Fitting a nanobody to a RidA family protein from Pedobacter

This site on a Pedobacter RidA family protein poses a problem of mixed chemistry. A helix and its neighboring loops and strand present greasy side chains among lysines, glutamates and exposed backbone, so a binder has to cover nonpolar surface without stranding polar groups away from water. The structures and binding outcomes described here were all computed rather than measured.

Target sequence: MKKISITAIAILFSIASYAQNLNDKPFSAFREAGGLIFLSGQVGVPAPSFDQEVNQVFEKINTILISAGSSMDKIITVTVYLKDFGQYAKFNTLYKNYFKPPFPSRTCIGIAHLPQKASVEITVTARK

Starting nanobody: EVQLVESGGGLVQAGGSLRLSCVASGIDINESIIAWYRQPPGNERDWVATIYSDKIRYADSVKGRFTVSRDNAKNTLYLQMNSLEPEDTATYYCWDVFEGIWGQGTLVTVSS

Numbering runs sequentially along each chain, without an antibody scheme. In the starting model, the binder's Trp95 and Val97 in CDR3 lay against the target helix, along with Ile33 in CDR1 and framework residues Tyr37, Arg45 and Trp47. Each step mutated the baseline, meaning the best nanobody up to that point.

Step 1 changed glycine 26 to asparagine in CDR1, where the glycine had only grazed the target's Leu22 and Asn23. The calculation was indifferent, and the baseline stayed. Asn26 merely brushed target Leu22, apparently too peripheral for its amide to find a partner.

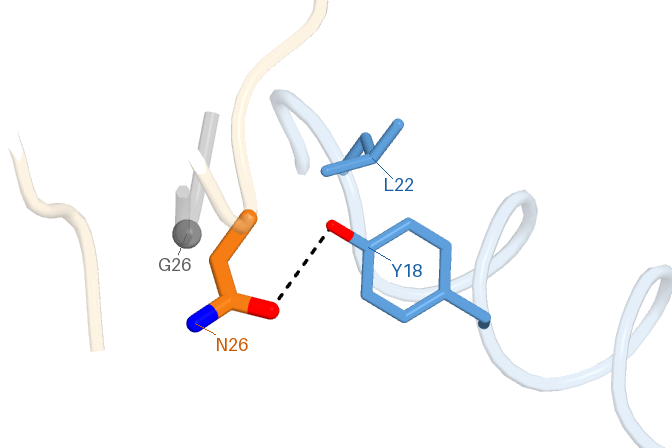
Glycine 26 to asparagine near target Tyr18 and Leu22, with the old residue in gray, the new in orange and the target's residues in blue. The close-ups each come from a single predicted structure, whose polar contacts are dashed; the text goes by what most predictions agree on, which may be fewer bonds.

Step 2 made two CDR3 mutations, phenylalanine 98 to leucine and glycine 100 to asparagine. The ring had rested on the target's Lys25, Phe27 and Ala29, while the glycine scarcely reached its Lys60. The pair was favored by the calculation and became the baseline. Leu98 kept only the Ala29 contact, but Asn100 lay against target Lys60 and hydrogen-bonded to the backbone of target Val45. That new polar anchor plausibly helped, although this step could not divide the credit.

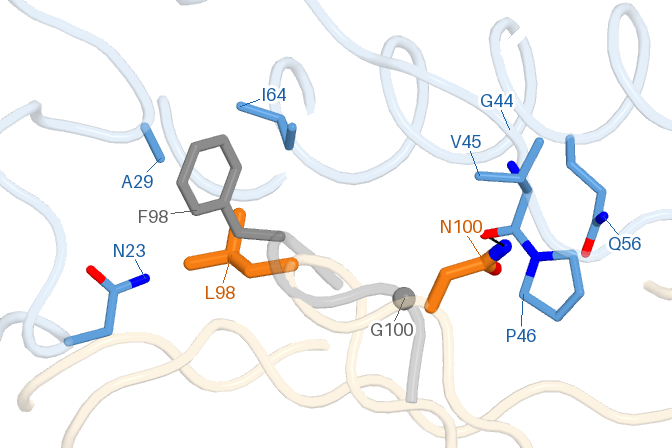
Phenylalanine 98 to leucine and glycine 100 to asparagine, with target Ala29, Val45, Pro46 and Gln56.

Step 3 took asparagine 100 to serine, replacing the side chain that met target Val45 and Lys60. This was predicted to destabilize the complex, so asparagine stayed. Ser100 made only glancing contacts, and the binder's Arg57 also lost its hydrogen bond to the backbone of target Ile66. Serine was probably too short to bridge to Val45.

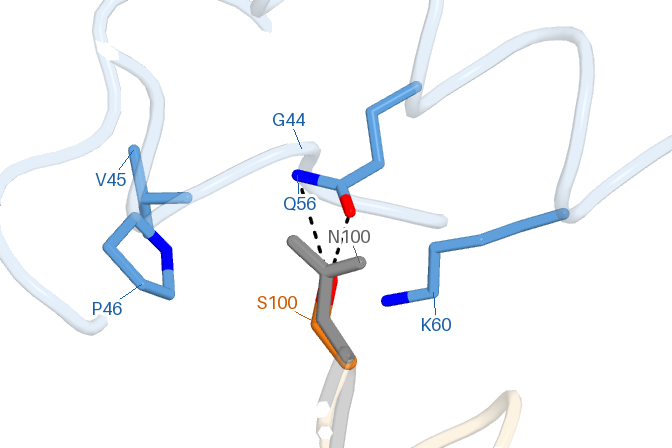
Asparagine 100 to serine beside target Val45, Pro46, Gln56 and Lys60.

Step 4 combined lysine 55 to arginine in CDR2 with glutamate 99 to aspartate in CDR3. The lysine had no lasting partner, and the glutamate formed a salt bridge with target Lys25. The calculation strongly favored the pair, and both were carried forward. Arg55 lay against target Phe30 and formed a salt bridge with target Glu32, while Asp99 kept the bridge to Lys25. The binder's Tyr52 gained packing and a backbone hydrogen bond at target Ala29, and its Leu98 reached Lys25, though contacts with target Asn23 and the Ile66 backbone were lost. Arginine's flat, charged end seems well suited to an aromatic ring beside a carboxylate, but the shorter acid may also have contributed.

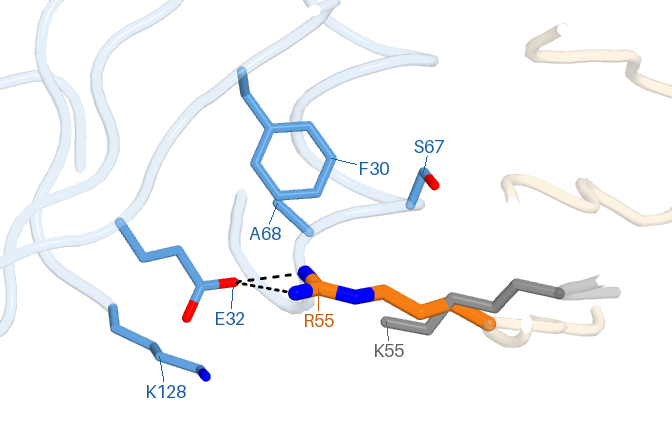
Lysine 55 to arginine, with target Phe30, Glu32 and Lys128.

Step 5 changed arginine 55 to tyrosine and aspartate 99 to glutamate. The arginine had engaged target Phe30 and Glu32, and the aspartate target Lys25. The variant was disfavored by the calculation and dropped. Tyr55 still met Phe30 and Glu99 still paired with Lys25, but the Glu32 salt bridge was gone. A neutral ring likely did only part of arginine's job.

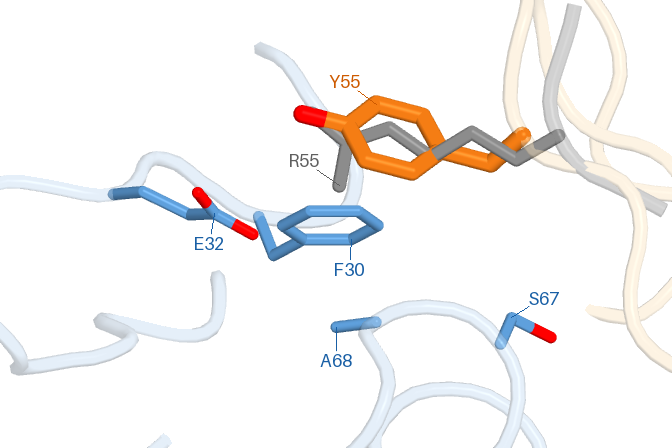
Arginine 55 to tyrosine near target Phe30 and Glu32.

Step 6 paired arginine 55 to tyrosine with leucine 98 to tyrosine. Arg55 had spanned target Phe30 and Glu32, while Leu98 touched target Lys25 and Ala29 and hydrogen-bonded through its backbone to target Lys60. The mutations were predicted to destabilize the complex and were not kept. Tyr98 held the backbone bond and traded Ala29 for target Phe27. Tyr55 again lacked the bridge to Glu32, a plausible cause shared with the previous step.

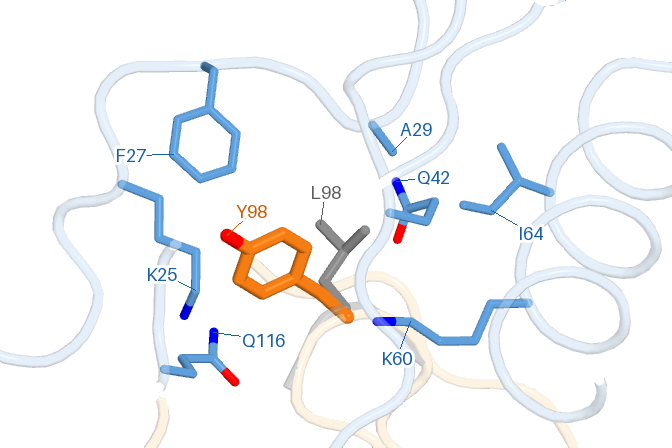
Leucine 98 to tyrosine among target Lys25, Phe27, Ala29 and Lys60.

In step 7, arginine 55 to threonine and leucine 98 to arginine replaced the same residues, one facing target Phe30 and Glu32, the other target Lys25, Ala29 and Lys60. The calculation disfavored them, leaving the baseline unchanged. Arg98 hydrogen-bonded to the backbone of target Phe27, but Thr55 only skimmed target Ser67, and the binder's Tyr52 let go of Ala29. The new bond apparently could not repay the losses around CDR2.

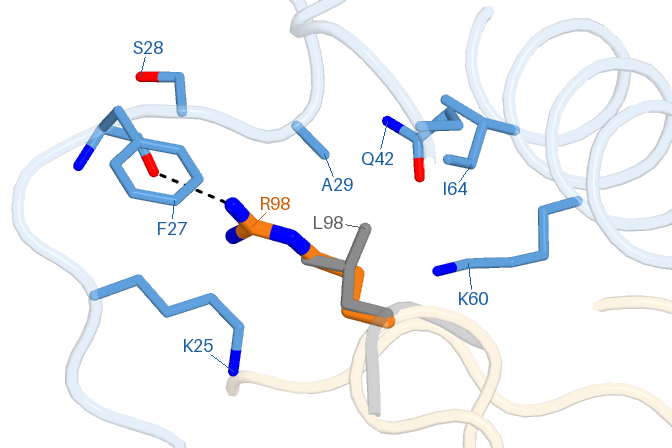
Leucine 98 to arginine, with target Lys25, Phe27 and Ala29.

Step 8 introduced glycine 26 to serine and aspartate 99 to phenylalanine. The glycine had lightly touched target Leu22, and the aspartate had paired with target Lys25. A large destabilization was predicted, and the variant was discarded. Ser26 remained marginal. Phe99 spread over target Leu22, Asn23 and Lys25, while the binder's Tyr52 lost target Ala29 and its Leu98 lost Lys25. Added nonpolar contact was probably a poor exchange for the charge pair.

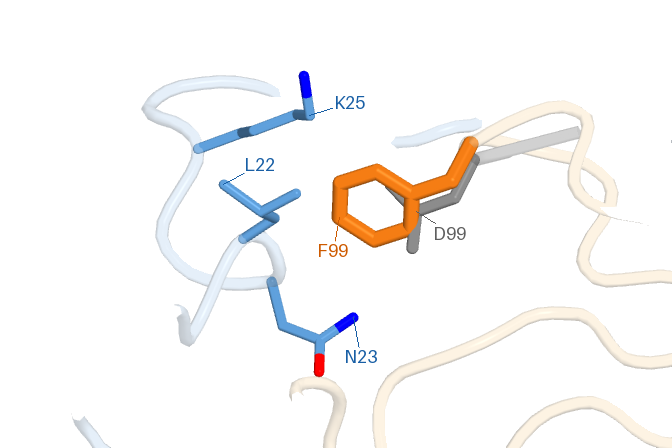
Aspartate 99 to phenylalanine beside target Leu22, Asn23 and Lys25.

Step 9 joined threonine 50 to aspartate in CDR2 with leucine 98 to tyrosine. The threonine had sat just within reach of target Thr63 and Ser67, and the leucine against target Lys25 and Ala29. This combination was strongly disfavored by the calculation and set aside. No reliable binding arrangement emerged, so contacts could not explain it. One possibility is that Asp50 put an unpaired charge against a neutral stretch of helix.

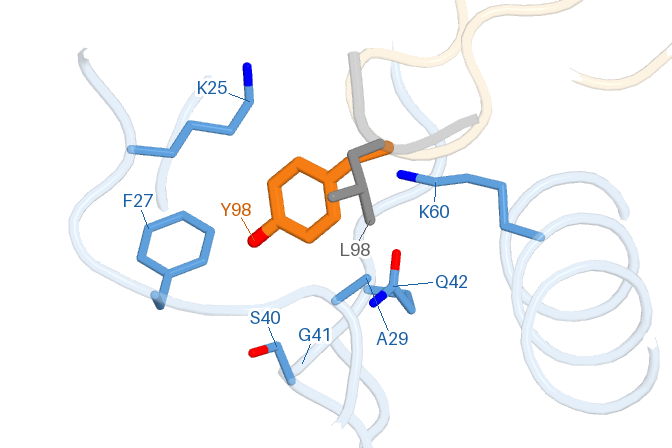
Leucine 98 to tyrosine, with target Lys25, Phe27, Ala29 and Gln42.

Step 10 changed asparagine 30 to glutamate, at a CDR1 position without a persistent target contact. Predicted stability was essentially unchanged, and the baseline stood. Glu30 found no partner either, so its charge presumably stayed in water.

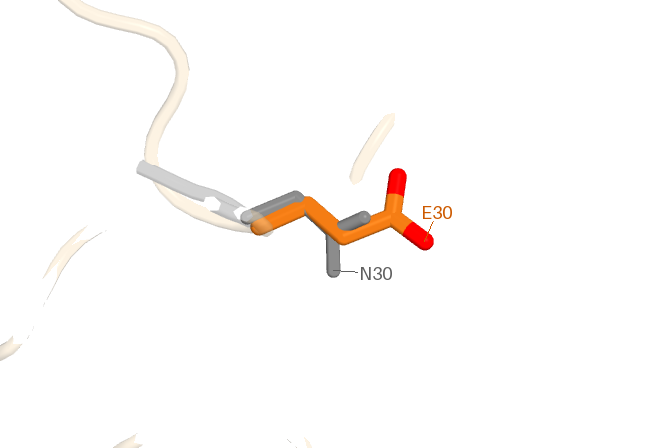
Asparagine 30 to glutamate, with no target residue near enough to draw.

Step 11 made valine 97 to asparagine and leucine 98 to threonine. The valine had nestled against the target's Lys60, Thr63 and Ile64, with the leucine alongside on its Lys25 and Ala29. These mutations were predicted to destabilize the complex greatly and were rejected. The nanobody could not be placed with confidence, which left no contacts to interpret. Polar groups are costly to remove from water, and that may have counted against them on this patch.

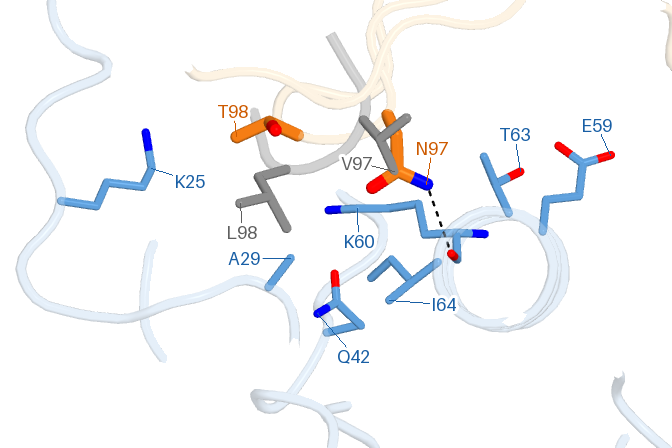
Valine 97 to asparagine and leucine 98 to threonine, with target Ala29, Lys60, Thr63 and Ile64.

Step 12 combined arginine 57 to threonine with aspartate 99 to glutamate. The arginine had stretched over target Ile66 and Ser67, and the aspartate had bridged to target Lys25. The calculation disfavored the pair, and neither was retained. Thr57 reached only Ser67, while Glu99 preserved the salt bridge. Reduced coverage of the helix may have mattered, though a cost from the longer acid could not be excluded.

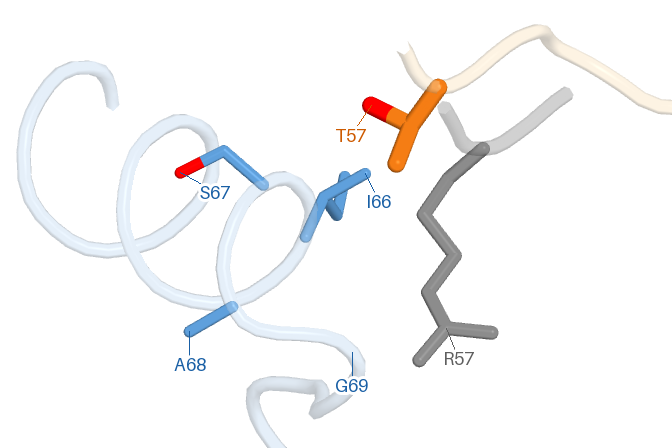
Arginine 57 to threonine near target Ile66 and Ser67.

Step 13 tried arginine 57 to tyrosine with leucine 98 to valine. The old side chains had covered target Ile66 and Ser67, and target Lys25 and Ala29, respectively. The complex was predicted to be less stable, so the baseline held. Tyr57 added target Gly69, but Val98 fell short of Ala29. The binder's Tyr52 also left Ala29, and its Arg55 left target Phe30, suggesting that contact gained near the helix came at the expense of the neighboring loop and strand.

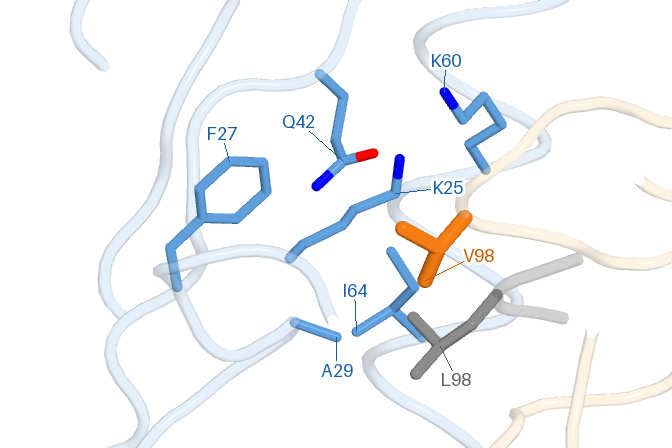
Leucine 98 to valine among target Lys25, Ala29 and Lys60.

Step 14 made tyrosine 52 to phenylalanine and valine 97 to leucine. The tyrosine had touched target Ala29 and Phe30 and hydrogen-bonded to the Ala29 backbone, while the valine sat on target Lys60, Thr63 and Ile64. The calculation heavily disfavored this variant, and it was dropped. Lacking the hydroxyl, Phe52 lost Ala29 and lay against Phe30 and target Ser67. Leu97 stopped packing against Lys60 and took over its neighbor's backbone bond to that residue. Either the missing hydroxyl or the extra bulk could have been responsible, conservative as both mutations looked.

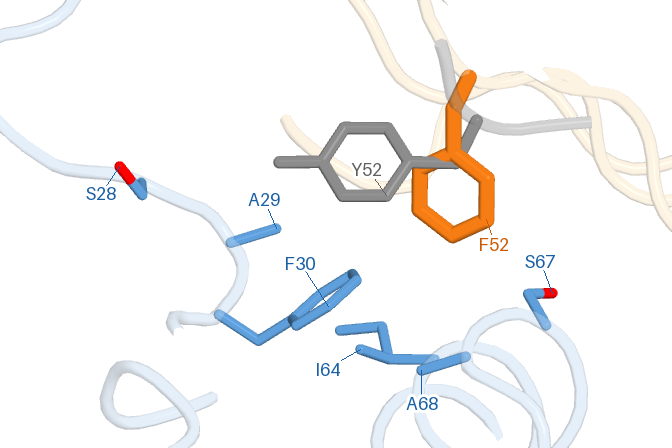
Tyrosine 52 to phenylalanine, with target Ala29, Phe30 and Ser67.

Step 15 changed tyrosine 52 to leucine and arginine 57 to tryptophan, replacing the partners of the target's Ala29 and Phe30 and of its Ile66 and Ser67. Together they were predicted to destabilize the complex severely and were not adopted. The nanobody shifted, with Leu52 touching only Phe30 and Trp57 contacting Ser67 and bonding to its backbone. The binder's Arg55 lost both Phe30 and target Glu32, so its interactions probably depended on how its neighbors seated CDR2.

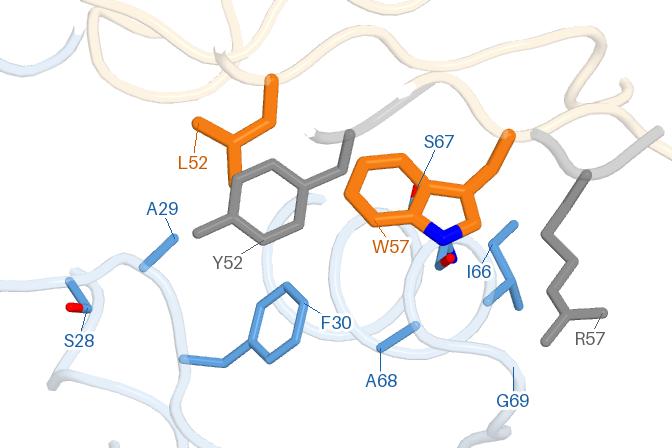
Tyrosine 52 to leucine and arginine 57 to tryptophan, with target Ala29, Phe30, Ile66 and Ser67.

Step 16 introduced tryptophan 95 to aspartate and valine 97 to glutamate. Between them, the old residues had covered target Glu59, Lys60, Thr63 and Ile64. The result was strongly disfavored by the calculation, and the baseline remained. There was no trustworthy model of the complex to inspect. Acids might seem attractive near Lys60, but they likely removed important nonpolar surface while bringing negative charge toward Glu59.

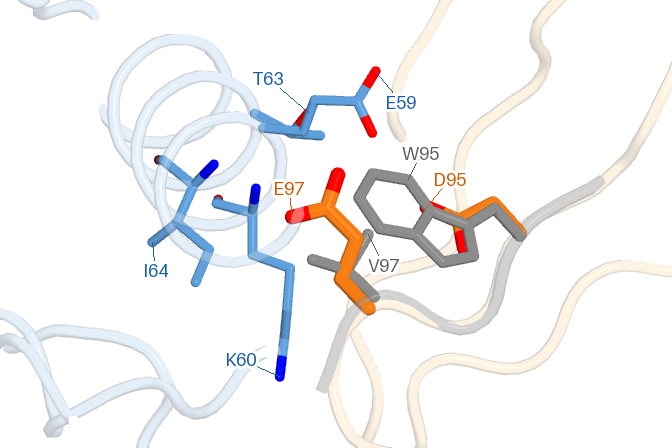
Tryptophan 95 to aspartate and valine 97 to glutamate, laid onto the earlier design's pose beside target Glu59, Lys60, Thr63 and Ile64.

Step 17 changed isoleucine 33 to leucine, where the isoleucine had leaned on target Ile64. This mutation was predicted to stabilize the complex and entered the baseline. Leu33 kept Ile64 and also reached target Ser67. Moving the branch point one carbon outward seems to have fitted the helix better without adding size.

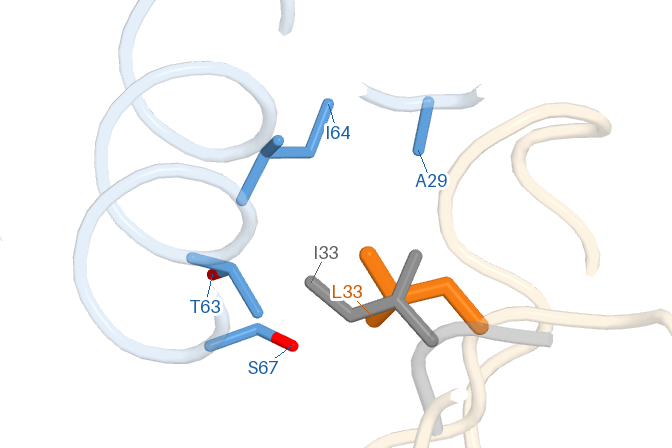
Isoleucine 33 to leucine near target Ile64 and Ser67.

Step 18 combined alanine 35 to valine with leucine 98 to phenylalanine. The alanine had only grazed target Thr63, and the leucine had rested on target Lys25 and Ala29. The calculation disfavored the pair by a wide margin, so neither was kept. Val35 pressed against Thr63, and Phe98 left Lys25 to contact target Phe27, Ala29 and Gln42. The contacts did not explain so large a penalty, though crowding was possible.

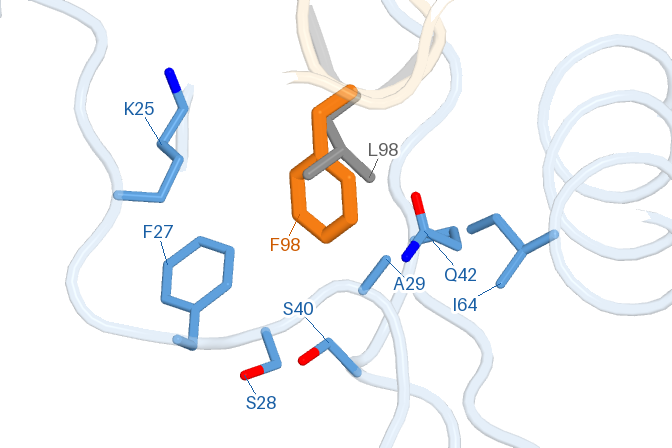
Leucine 98 to phenylalanine, with target Lys25, Phe27, Ala29 and Gln42.

Step 19 made aspartate 28 to glutamine and glutamate 31 to methionine in CDR1. The aspartate had no consistent partner, and the glutamate sat near the like charge of target Asp24. The calculation showed no real preference, and the baseline was retained. Neither new side chain engaged the target, suggesting that any repulsion at this edge had been minor.

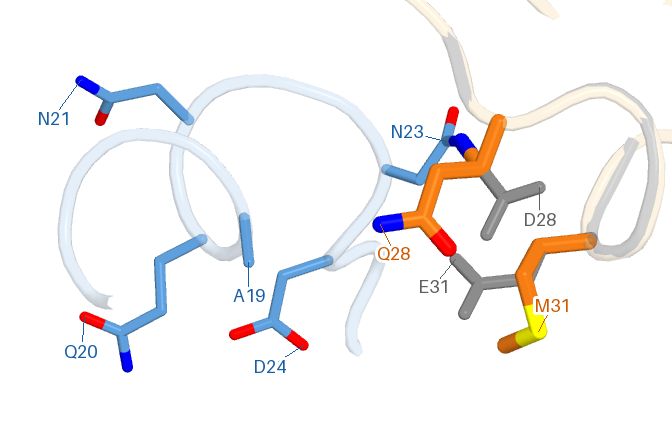
Aspartate 28 to glutamine and glutamate 31 to methionine, with target Asn21, Asn23 and Asp24.

The best design overall carried Leu33, Arg55, Leu98, Asp99 and Asn100, from steps 2, 4 and 17. It was strongly favored by the calculation over the starting nanobody, and its interface was predicted with confidence.

Final nanobody: EVQLVESGGGLVQAGGSLRLSCVASGIDINESLIAWYRQPPGNERDWVATIYSDRIRYADSVKGRFTVSRDNAKNTLYLQMNSLEPEDTATYYCWDVLDNIWGQGTLVTVSS

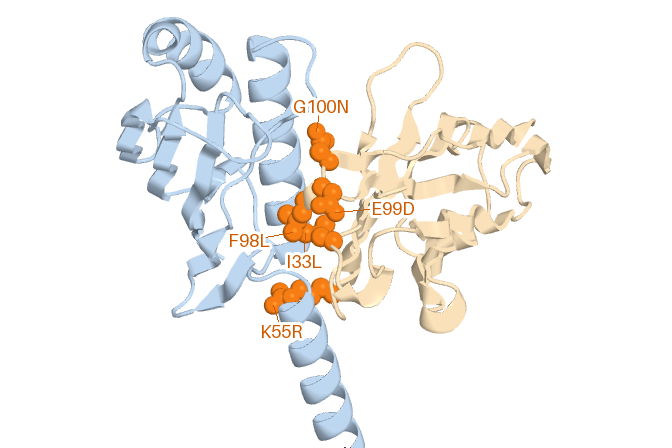
The whole final complex, with the target in pale blue, the binder in pale orange and the side chains that differ from the start as orange spheres.

For this target, the predictions favored a closely fitted nonpolar center, with the binder's Trp95, Val97 and Leu33 covering the helix. The framework flanked it, setting Tyr37, Arg45 and Trp47 against target Thr63, Glu59 and Ile66, respectively, while the binder's Arg57 covered the helix end. Around that center they favored polar groups with specific partners: tyrosine at 52 for the backbone of target Ala29, arginine at 55 for target Phe30 and Glu32, an acid at 99 for target Lys25, and asparagine at 100 for the backbone of target Val45. Leucine at 98 was never bettered, although, like most of these choices, it was tested only alongside other mutations.

The predictions went against variants that put polar or acidic side chains at binder positions 95 and 97, added a charge at 50, enlarged 35 and 98 together, or gave up a salt bridge or backbone hydrogen bond for more packing. Changes confined to binder positions 26, 28, 30 and 31 made little predicted difference.